# A nanobody at the surface of a VapC toxin

The starting design is a 122-residue nanobody that sets all three binding loops against a largely helical face of its target, a bacterial VapC family toxin from a type II toxin-antitoxin system.

Target sequence: MTTLLLDTHIALWMLSEPDRLGVNARAAIARADNDVVLSVASVWEASIKAAQGRLRAPDSVWDELERSGVRLIPIERADAVEAASLPMHHRDPFDRMLVAQARERSAVLVTVDSWARAYEVRSLAANL

Starting design: QVQLQESGGGLVQPGGSLTLSCAASGYTYPSYLYGWFRQAPGKENEGVAAIYSINGRKTYADSVKGRFTISRDNAKDTVYLRMNSLKPEDTAIYYCASITYPRGTLEPKIYWGQGTQVTVSS

Co-folded model of the target and the binder:
Amino acid sequence: MTTLLLDTHIALWMLSEPDRLGVNARAAIARADNDVVLSVASVWEASIKAAQGRLRAPDSVWDELERSGVRLIPIERADAVEAASLPMHHRDPFDRMLVAQARERSAVLVTVDSWARAYEVRSLAANL
Amino acid sequence: QVQLQESGGGLVQPGGSLTLSCAASGYTYPSYLYGWFRQAPGKENEGVAAIYSINGRKTYADSVKGRFTISRDNAKDTVYLRMNSLKPEDTAIYYCASITYPRGTLEPKIYWGQGTQVTVSS
Repeated sequence: MTTLLLDTHIALWMLSEPDRLGVNARAAIARADNDVVLSVASVWEASIKAAQGRLRAPDSVWDELERSGVRLIPIERADAVEAASLPMHHRDPFDRMLVAQARERSAVLVTVDSWARAYEVRSLAANL
Repeated sequence: QVQLQESGGGLVQPGGSLTLSCAASGYTYPSYLYGWFRQAPGKENEGVAAIYSINGRKTYADSVKGRFTISRDNAKDTVYLRMNSLKPEDTAIYYCASITYPRGTLEPKIYWGQGTQVTVSS
């Protein structure tokens, strides 16, 4: 069993652009053995964009992802402590939180972003 | 644009079985999920079963769990509802639905078929 932590963009692709997910990511998400999770940090990031008018999404998006089998995970104190200790290779605090949460859970971070390579975190390229 | 066509409805005795099919075509954006809904006379529309395109996860209404099975033929864009152990309460018009999130928005767009009648009667 592997825990897959989706970055924010990948969770949204599952809804509106599932054809952008590559063969490897699609196979991993489809395995019944794998636990697919989304952080509340991603909910927070998306909510900020929605409040700014940069994203048009109904509030029910998160409920819909849960119905599809994605499990929302909270930010724990250990996640916050680890995120604060990460090198500032990448300025985005939401992305650093995802790295911390993936490390704390020995999860695989599912993303297309090259910035993840700067951190010691397991990752899966979502577009391959 | 998106077209959904149901087939396989009919009259069946209690305890019998029936399989509904839904052929889908005309997509501009990939479907997020397919669902079966039903409406009995004088009652509100009820979700029956759904299957998610990305992971094949299936969900069922409590009233049909263990009796109905949803499945999808990915190659033919066809969704099925196999209905076993049918009861008079299952009598309804059954609708296939496709839910798509158009590119550039996360607001769902729902496409409906015309419906197929299922009647369970002795």

Residues are numbered sequentially along each chain, without an antibody numbering scheme. In CDR1, Tyr32 lies against target Met14, Leu15 and Glu64. CDR2 hydrogen-bonds to the target backbone at Arg67 and Ser68. In CDR3, Leu106 meets target Leu12, Leu15 and Ala57, while Arg103 forms a salt bridge with target Glu17.

All structures and binding effects here are computed, and none has been tested by experiment. Every substitution is in the binder, and each mutant is built on the running best and compared with it.

## Across the binding loops

Binder Pro30 touches target Pro18 and Asp19, and binder Ile54 meets target Met14, Leu21 and Arg26; binder Tyr32 and Leu106 share target Leu15. Does combining P30L, Y32S, I54Q and L106Q improve predicted binding, or is it a liability?

Result: It is a severe predicted liability, and the mutant cannot be placed reliably on the target. Making three hydrophobic contact residues more polar probably costs buried surface, though their effects cannot be separated.

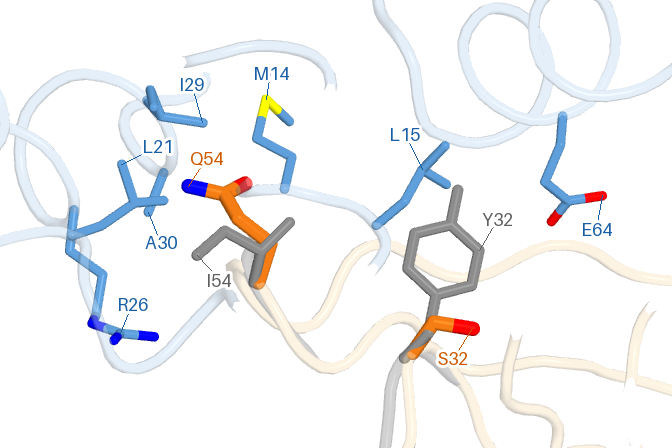
I54Q and Y32S, laid onto the earlier pose near target Met14, Leu15 and Glu64, with old side chains gray, new ones orange and target residues blue. Only one of the repeated predictions is pictured each time, with dashes for its possible hydrogen bonds; the text follows the consensus of the predictions, so the two can differ.

Binder Leu33 grazes target Glu64, and binder Pro108 has no steady partner. Binder Asn55 bonds to the target's Ser68 backbone, and binder Arg103 pairs with target Glu17. Is the L33S, N55Q, R103T, P108I mutant predicted to bind more poorly than the running best?

Result: Yes, far more poorly, with no dependable modelled pose. Losing the salt bridge may contribute.

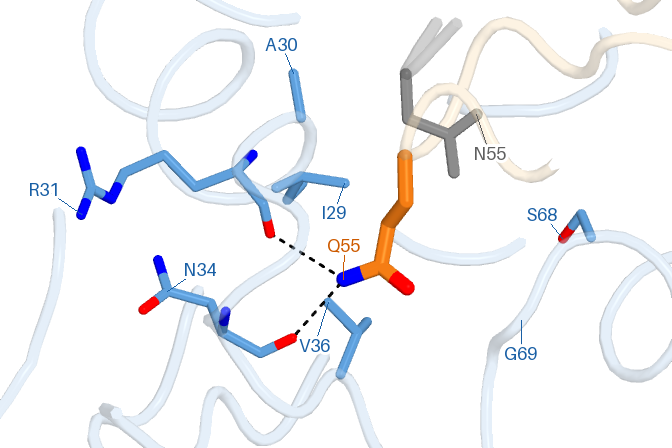
N55Q near target Ile29, Ala30 and Ser68.

## CDR1 and its neighbours

Binder Pro30 rests against target Pro18 and Asp19. What would you predict P30S does to complex formation?

Result: Complex formation is predicted to be favoured, and P30S is carried forward. Ser30 hydrogen-bonds to target Asp19 through both backbone and side chain, and binder Gly104 gains a backbone bond to target Arg56. Serine offers an amide hydrogen and a hydroxyl that proline lacks, which likely suits the nearby carboxylate.

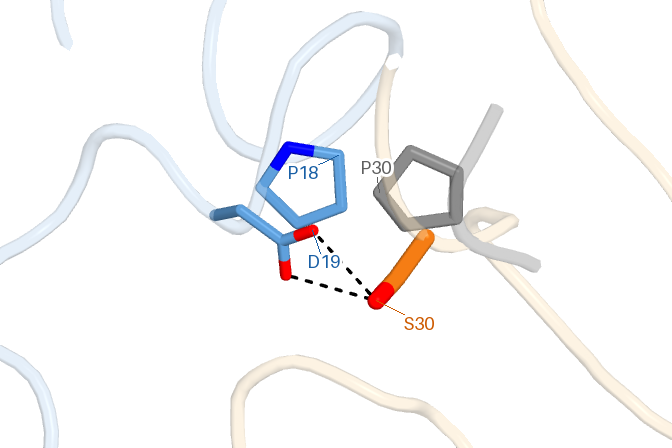
P30S beside target Pro18 and Asp19.

Binder Asn55 now touches target Ile29 and Ala30 as well as the Ser68 backbone, while binder Tyr101 meets target Leu15, Val61 and Glu64. Do N55Y and Y101W improve predicted binding, or are they a liability?

Result: They are a large predicted liability, leaving the binder's placement uncertain. Both add bulk at existing contacts, so crowding is plausible.

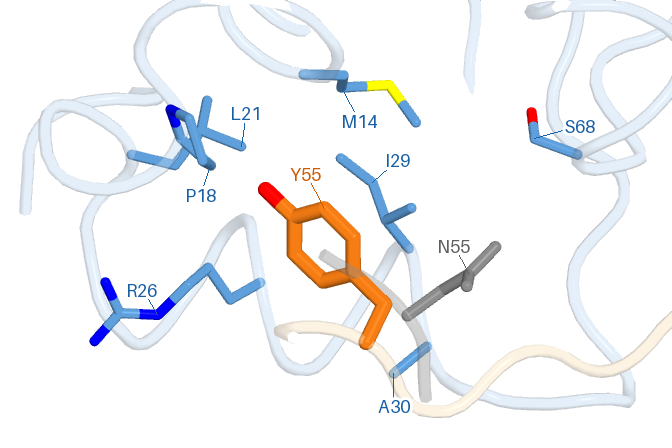
N55Y near target Ile29, Ala30 and Ser68.

Binder Ser31 only brushes target Pro18. Is the S31T mutant expected to be a poorer binder than the running best?

Result: No, it is predicted to be equivalent, and is not kept. Thr31 makes the same glancing contact, so its extra methyl appears to add little.

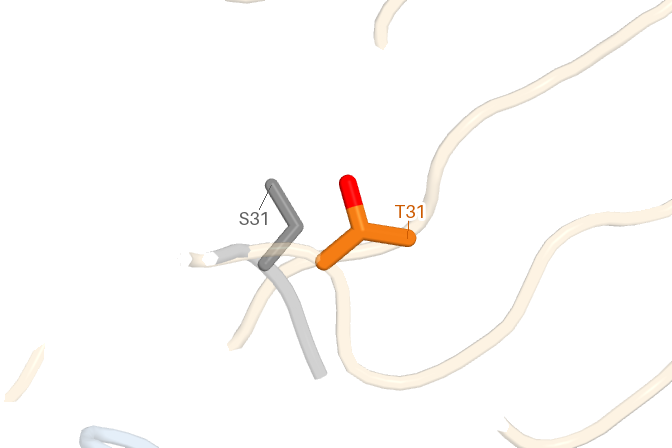
S31T, with no target residue close enough to draw.

Binder Tyr32 contacts target Met14 and Leu15 and hydrogen-bonds to target Glu64, including its backbone. How would you expect Y32F to affect complex formation?

Result: Complex formation is predicted to be favoured, and Y32F joins the running best. Phe32 gives up the hydrogen bonds but keeps its neighbours and adds target Leu65 and Ser68. Binder Tyr52 gains contact with target Arg67, while binder Gly104 loses its backbone bond. The pocket seems to prefer a wholly nonpolar ring, perhaps because burying a hydroxyl is costly.

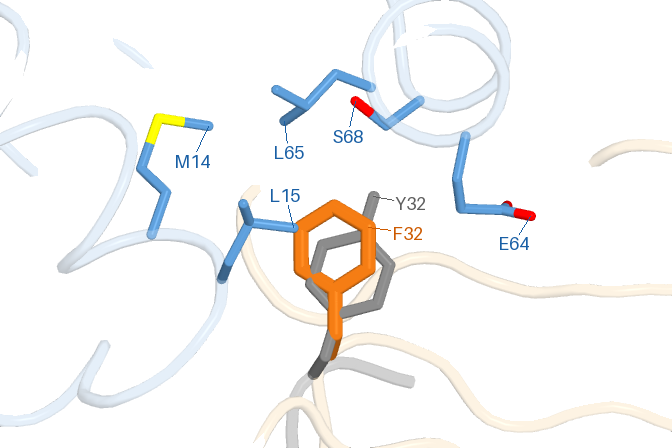
Y32F among target Met14, Leu15, Glu64, Leu65 and Ser68.

## CDR3 and the hydrophobic patch

Binder Tyr27 bonds to target Asp19, while binder Ser31 and Leu33 skim the surface. Binder Leu106 nestles among target Leu12, Leu55, Ala57 and Val61. Does combining Y27D, S31T, L33F and L106K help or harm predicted binding?

Result: It greatly harms predicted binding, and no reliable pose emerges. Lysine in a hydrophobic site and aspartate near target Asp19 are both suspects; S31T alone is neutral in the earlier mutant.

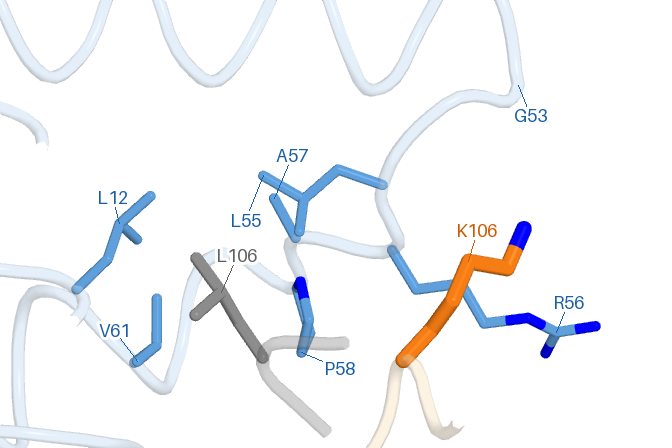
L106K, laid onto the earlier pose near target Leu12, Leu55, Ala57 and Val61.

Binder Gly104 lightly contacts target Arg54, Leu55 and Arg56. Is the G104D mutant predicted to bind more poorly than the running best?

Result: No, predicted binding is about equal, and glycine stays. Asp104 merely grazes target Arg56, forming no salt bridge despite the opposite charge.

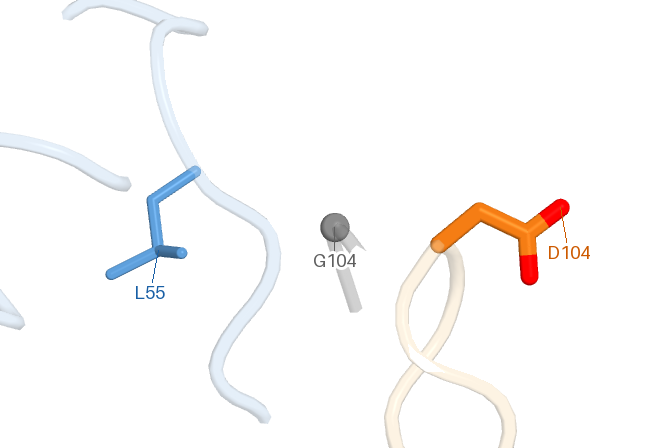
G104D near target Leu55.

Binder Ser30 currently lacks a steady contact. Binder Arg103 and Glu107 form salt bridges with target Glu17 and Arg56 respectively, and binder Leu106 fills its hydrophobic site. What do you predict for complex formation with S30I, R103Y, L106N and E107W?

Result: It is predicted to be strongly disfavoured, with no trustworthy pose. Removing both charge pairs along with the leucine probably undermines CDR3's hold.

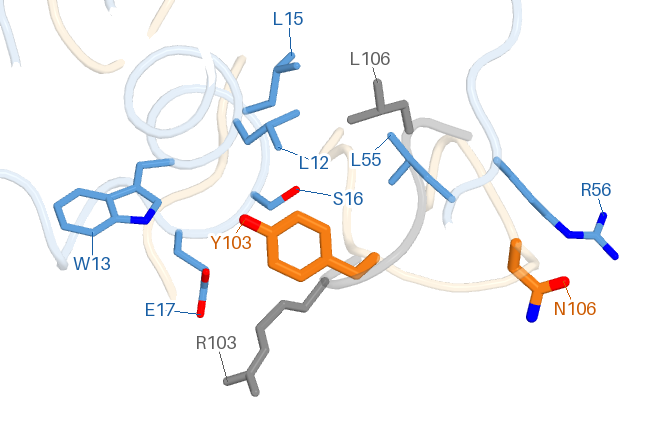
L106N and R103Y, laid onto the earlier pose near target Leu12, Glu17 and Arg56.

Binder Tyr101 lies against target Leu15 and Val61, its backbone bonding to target Ser16. Does Y101F improve predicted binding, or is it a liability?

Result: It is a predicted liability and is set aside. Phe101 touches target Leu15, Ser16, Val61 and Glu64, but the backbone bond disappears, as does binder Tyr52's bond to target Glu64. Those polar losses may outweigh the added packing.

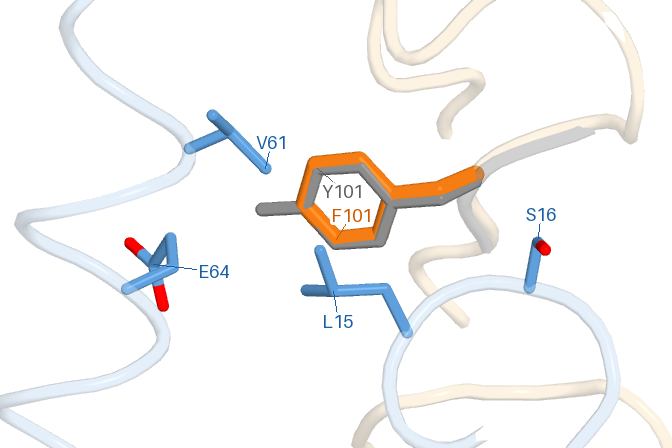
Y101F among target Leu15, Ser16, Val61 and Glu64.

Binder Phe32 spans target Met14, Leu15, Glu64, Leu65 and Ser68. Is the F32L mutant expected to be a poorer binder than the running best?

Result: Yes, it is predicted to be far poorer. Leu32 retains only target Leu15 and Glu64, although binder Leu106 also picks up target Leu15. Hydrophobicity alone seems insufficient here without the ring's reach and shape.

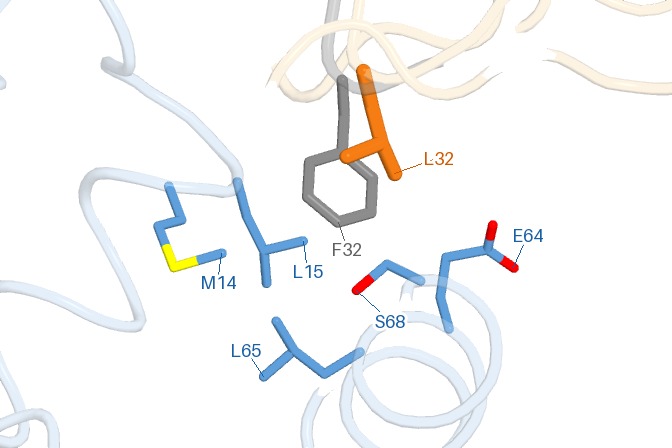
F32L among target Met14, Leu15, Glu64, Leu65 and Ser68.

Binder Glu107 pairs with target Arg56 and touches target Pro58. What would you predict E107P does to complex formation?

Result: Complex formation is predicted to be heavily disfavoured. Pro107 makes no lasting contact, and binder Leu106 loses target Ala57 and Val61, though binder Ser30 regains its bonds to target Asp19. Besides removing the salt bridge, proline may distort the loop.

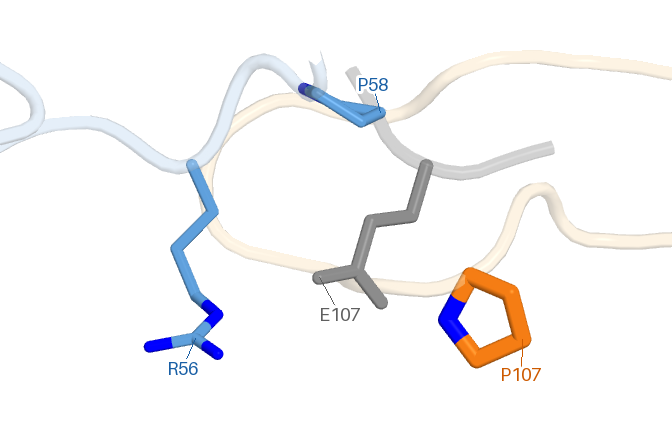
E107P beside target Arg56 and Pro58.

## CDR2 and the surrounding contacts

Binder Ile54 rests on target Met14. Does I54F improve predicted binding, or is it a liability?

Result: Neither; it is predicted to be neutral, and isoleucine stays. Phe54 also reaches target Ile29, Ser68 and Val70, but binder Phe32 loses target Ser68, so gains and losses may cancel.

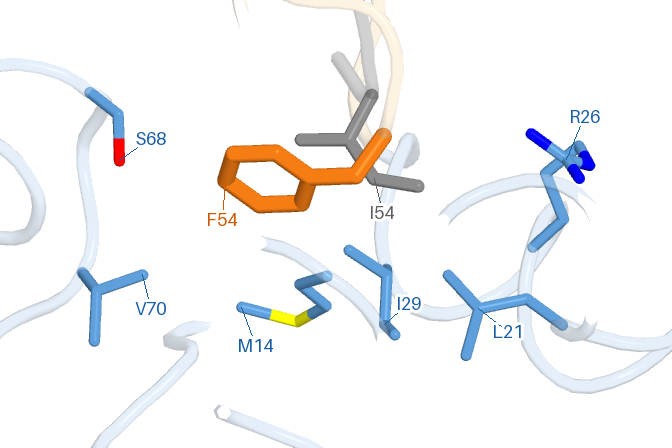
I54F near target Met14, Ile29, Ser68 and Val70.

Binder Tyr27 and Tyr29 contact target Asp19, binder Phe32 occupies its pocket, and binder Thr105 skims target Ser16, Leu55 and Arg56. Is the Y27H, Y29K, F32E, T105S mutant predicted to bind more poorly than the running best?

Result: Yes, far more poorly, and its modelled position is unresolved. A carboxylate in the ring's place near target Glu64 is a likely cause, though it is not isolated.

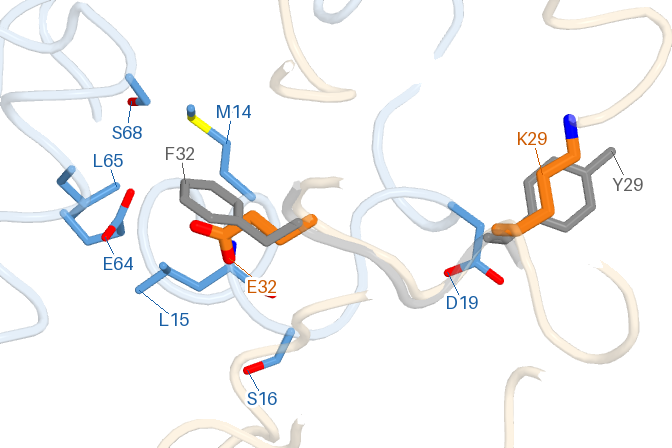
F32E and Y29K, laid onto the earlier pose near target Leu15, Asp19 and Glu64.

Binder Ser53 and Pro108 lack steady partners. Binder Asn55 meets target Ala30 and the Ser68 backbone, and binder Tyr101 meets target Leu15, Ser16 and Val61. How would you expect S53Y, N55T, Y101F and P108R to affect complex formation?

Result: Complex formation is predicted to be favoured, and all four are carried forward. Tyr53 touches target Pro18 and hydrogen-bonds to target Asp19 and Arg26. Thr55 preserves the backbone bond, Phe101 contacts target Leu15 and Glu64, and Arg108 brushes that glutamate. Binder Ile54 gains target Pro18 and Ile29, while binder Tyr52 again loses its hydrogen bond. Since Y101F alone is unfavourable, its companions probably compensate, perhaps through the new tyrosine.

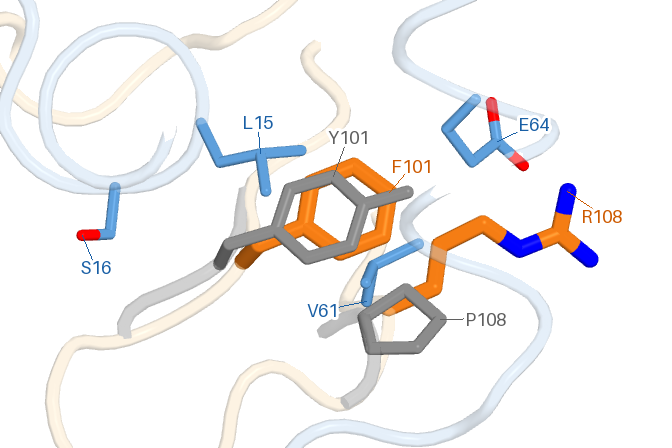
Y101F and P108R near target Leu15, Val61 and Glu64.

Binder Ser30 grazes target Leu15 and Pro18; binder Arg57 bonds to the target's Arg67 backbone and touches its Ser68. Do S30D and R57K help or harm predicted binding?

Result: Neither; the pair is predicted to be neutral and is not kept. Lys57 reproduces arginine's contacts and Asp30 stays peripheral, which may explain the tolerance.

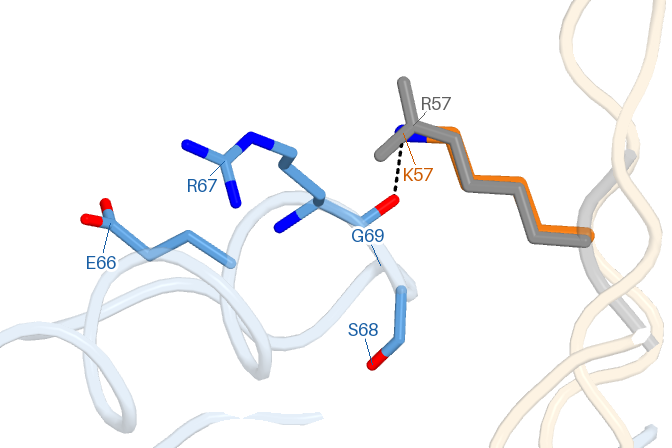
R57K near target Arg67 and Ser68.

Binder Tyr52, Thr55 and Arg57 gather around target Arg67 and Ser68, while binder Ser30 makes only light contact. Is the S30R, Y52G, T55S, R57H mutant expected to be a poorer binder than the running best?

Result: Yes, it is predicted to be poorer. Arg30 remains marginal and Ser55 keeps its bond, but Gly52 loses contact and His57 touches target Ser68 and Gly69 without bonding to target Arg67. Binder Leu33 and Ala50 now meet that arginine, apparently without making up the loss.

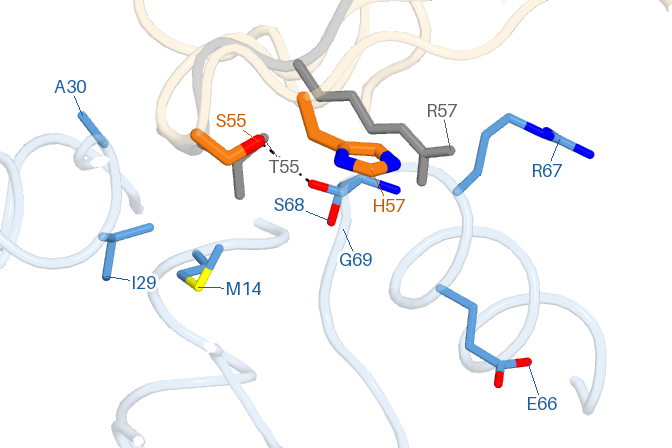
R57H and T55S near target Arg67, Ser68 and Gly69.

Binder Ser31 brushes target Pro18, and binder Thr105 skims target Arg56, Ala57 and Pro58. What do you predict for complex formation with S31A and T105Y?

Result: It is predicted to be favoured, and both are kept. Ala31 remains peripheral, Tyr105 lies against target Arg56, and binder Tyr29 gains contact with target Arg20 and a hydrogen bond to target Glu17. Aromatic rings suit arginine's flat, charged group, but either substitution could be responsible.

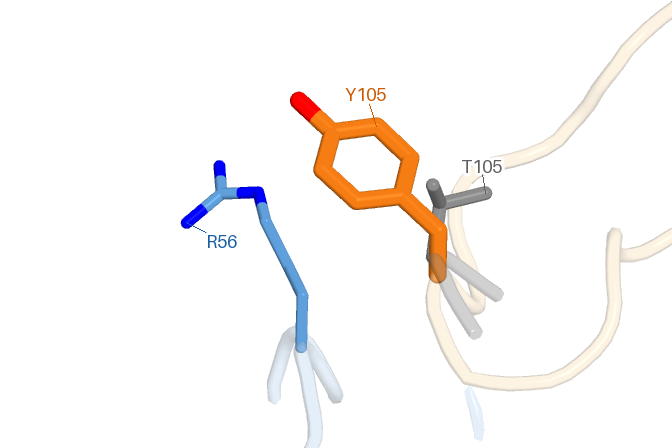
T105Y beside target Arg56.

## The whole interface

The overall best design carries P30S, S31A, Y32F, S53Y, N55T, Y101F, T105Y and P108R. It is predicted to bind far better than the start, with a confidently modelled interface.

Final design: QVQLQESGGGLVQPGGSLTLSCAASGYTYSAFLYGWFRQAPGKENEGVAAIYYITGRKTYADSVKGRFTISRDNAKDTVYLRMNSLKPEDTAIYYCASITFPRGYLERKIYWGQGTQVTVSS

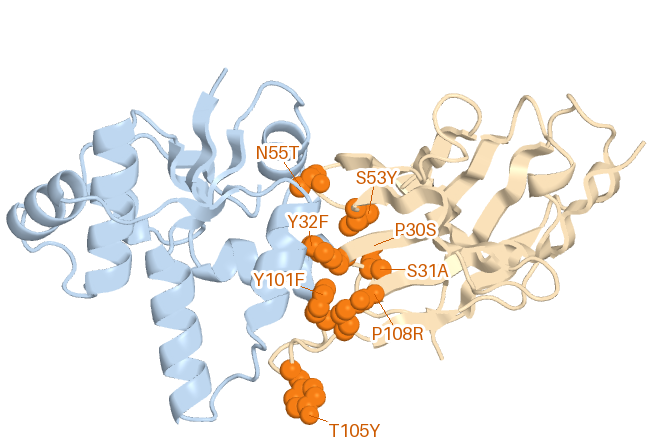
The final complex, with the target pale blue, the binder pale orange and side chains that differ from the start as orange spheres.

The predictions favour a hydrophobic centre, with a nonpolar aromatic ring at binder position 32 against target Met14, Leu15 and Leu65. Phenylalanine outperforms both tyrosine and leucine there. Position 54 accepts isoleucine or phenylalanine, and Leu106 appears important, although it is only replaced in combination. Phe101 is retained without evidence that it helps by itself.

Around that centre, they favour complementary polar groups. Binder Glu107 pairs with target Arg56, and binder Arg103 and Arg108 with target Glu17 and Glu64 respectively. Binder Ser30 and Tyr53 offer hydrogen bonds to target Asp19, and binder Tyr105 sets a ring against target Arg56. Beside binder Tyr52, a compact polar residue at 55 and a long basic one at 57 suit the target backbone at Ser68 and Arg67.

The predictions argue against shrinking binder residue 32 or placing proline at 107. Less directly, the combined mutants warn against polar or charged side chains at 32 and 106, and against enlarging 55 and 101 together.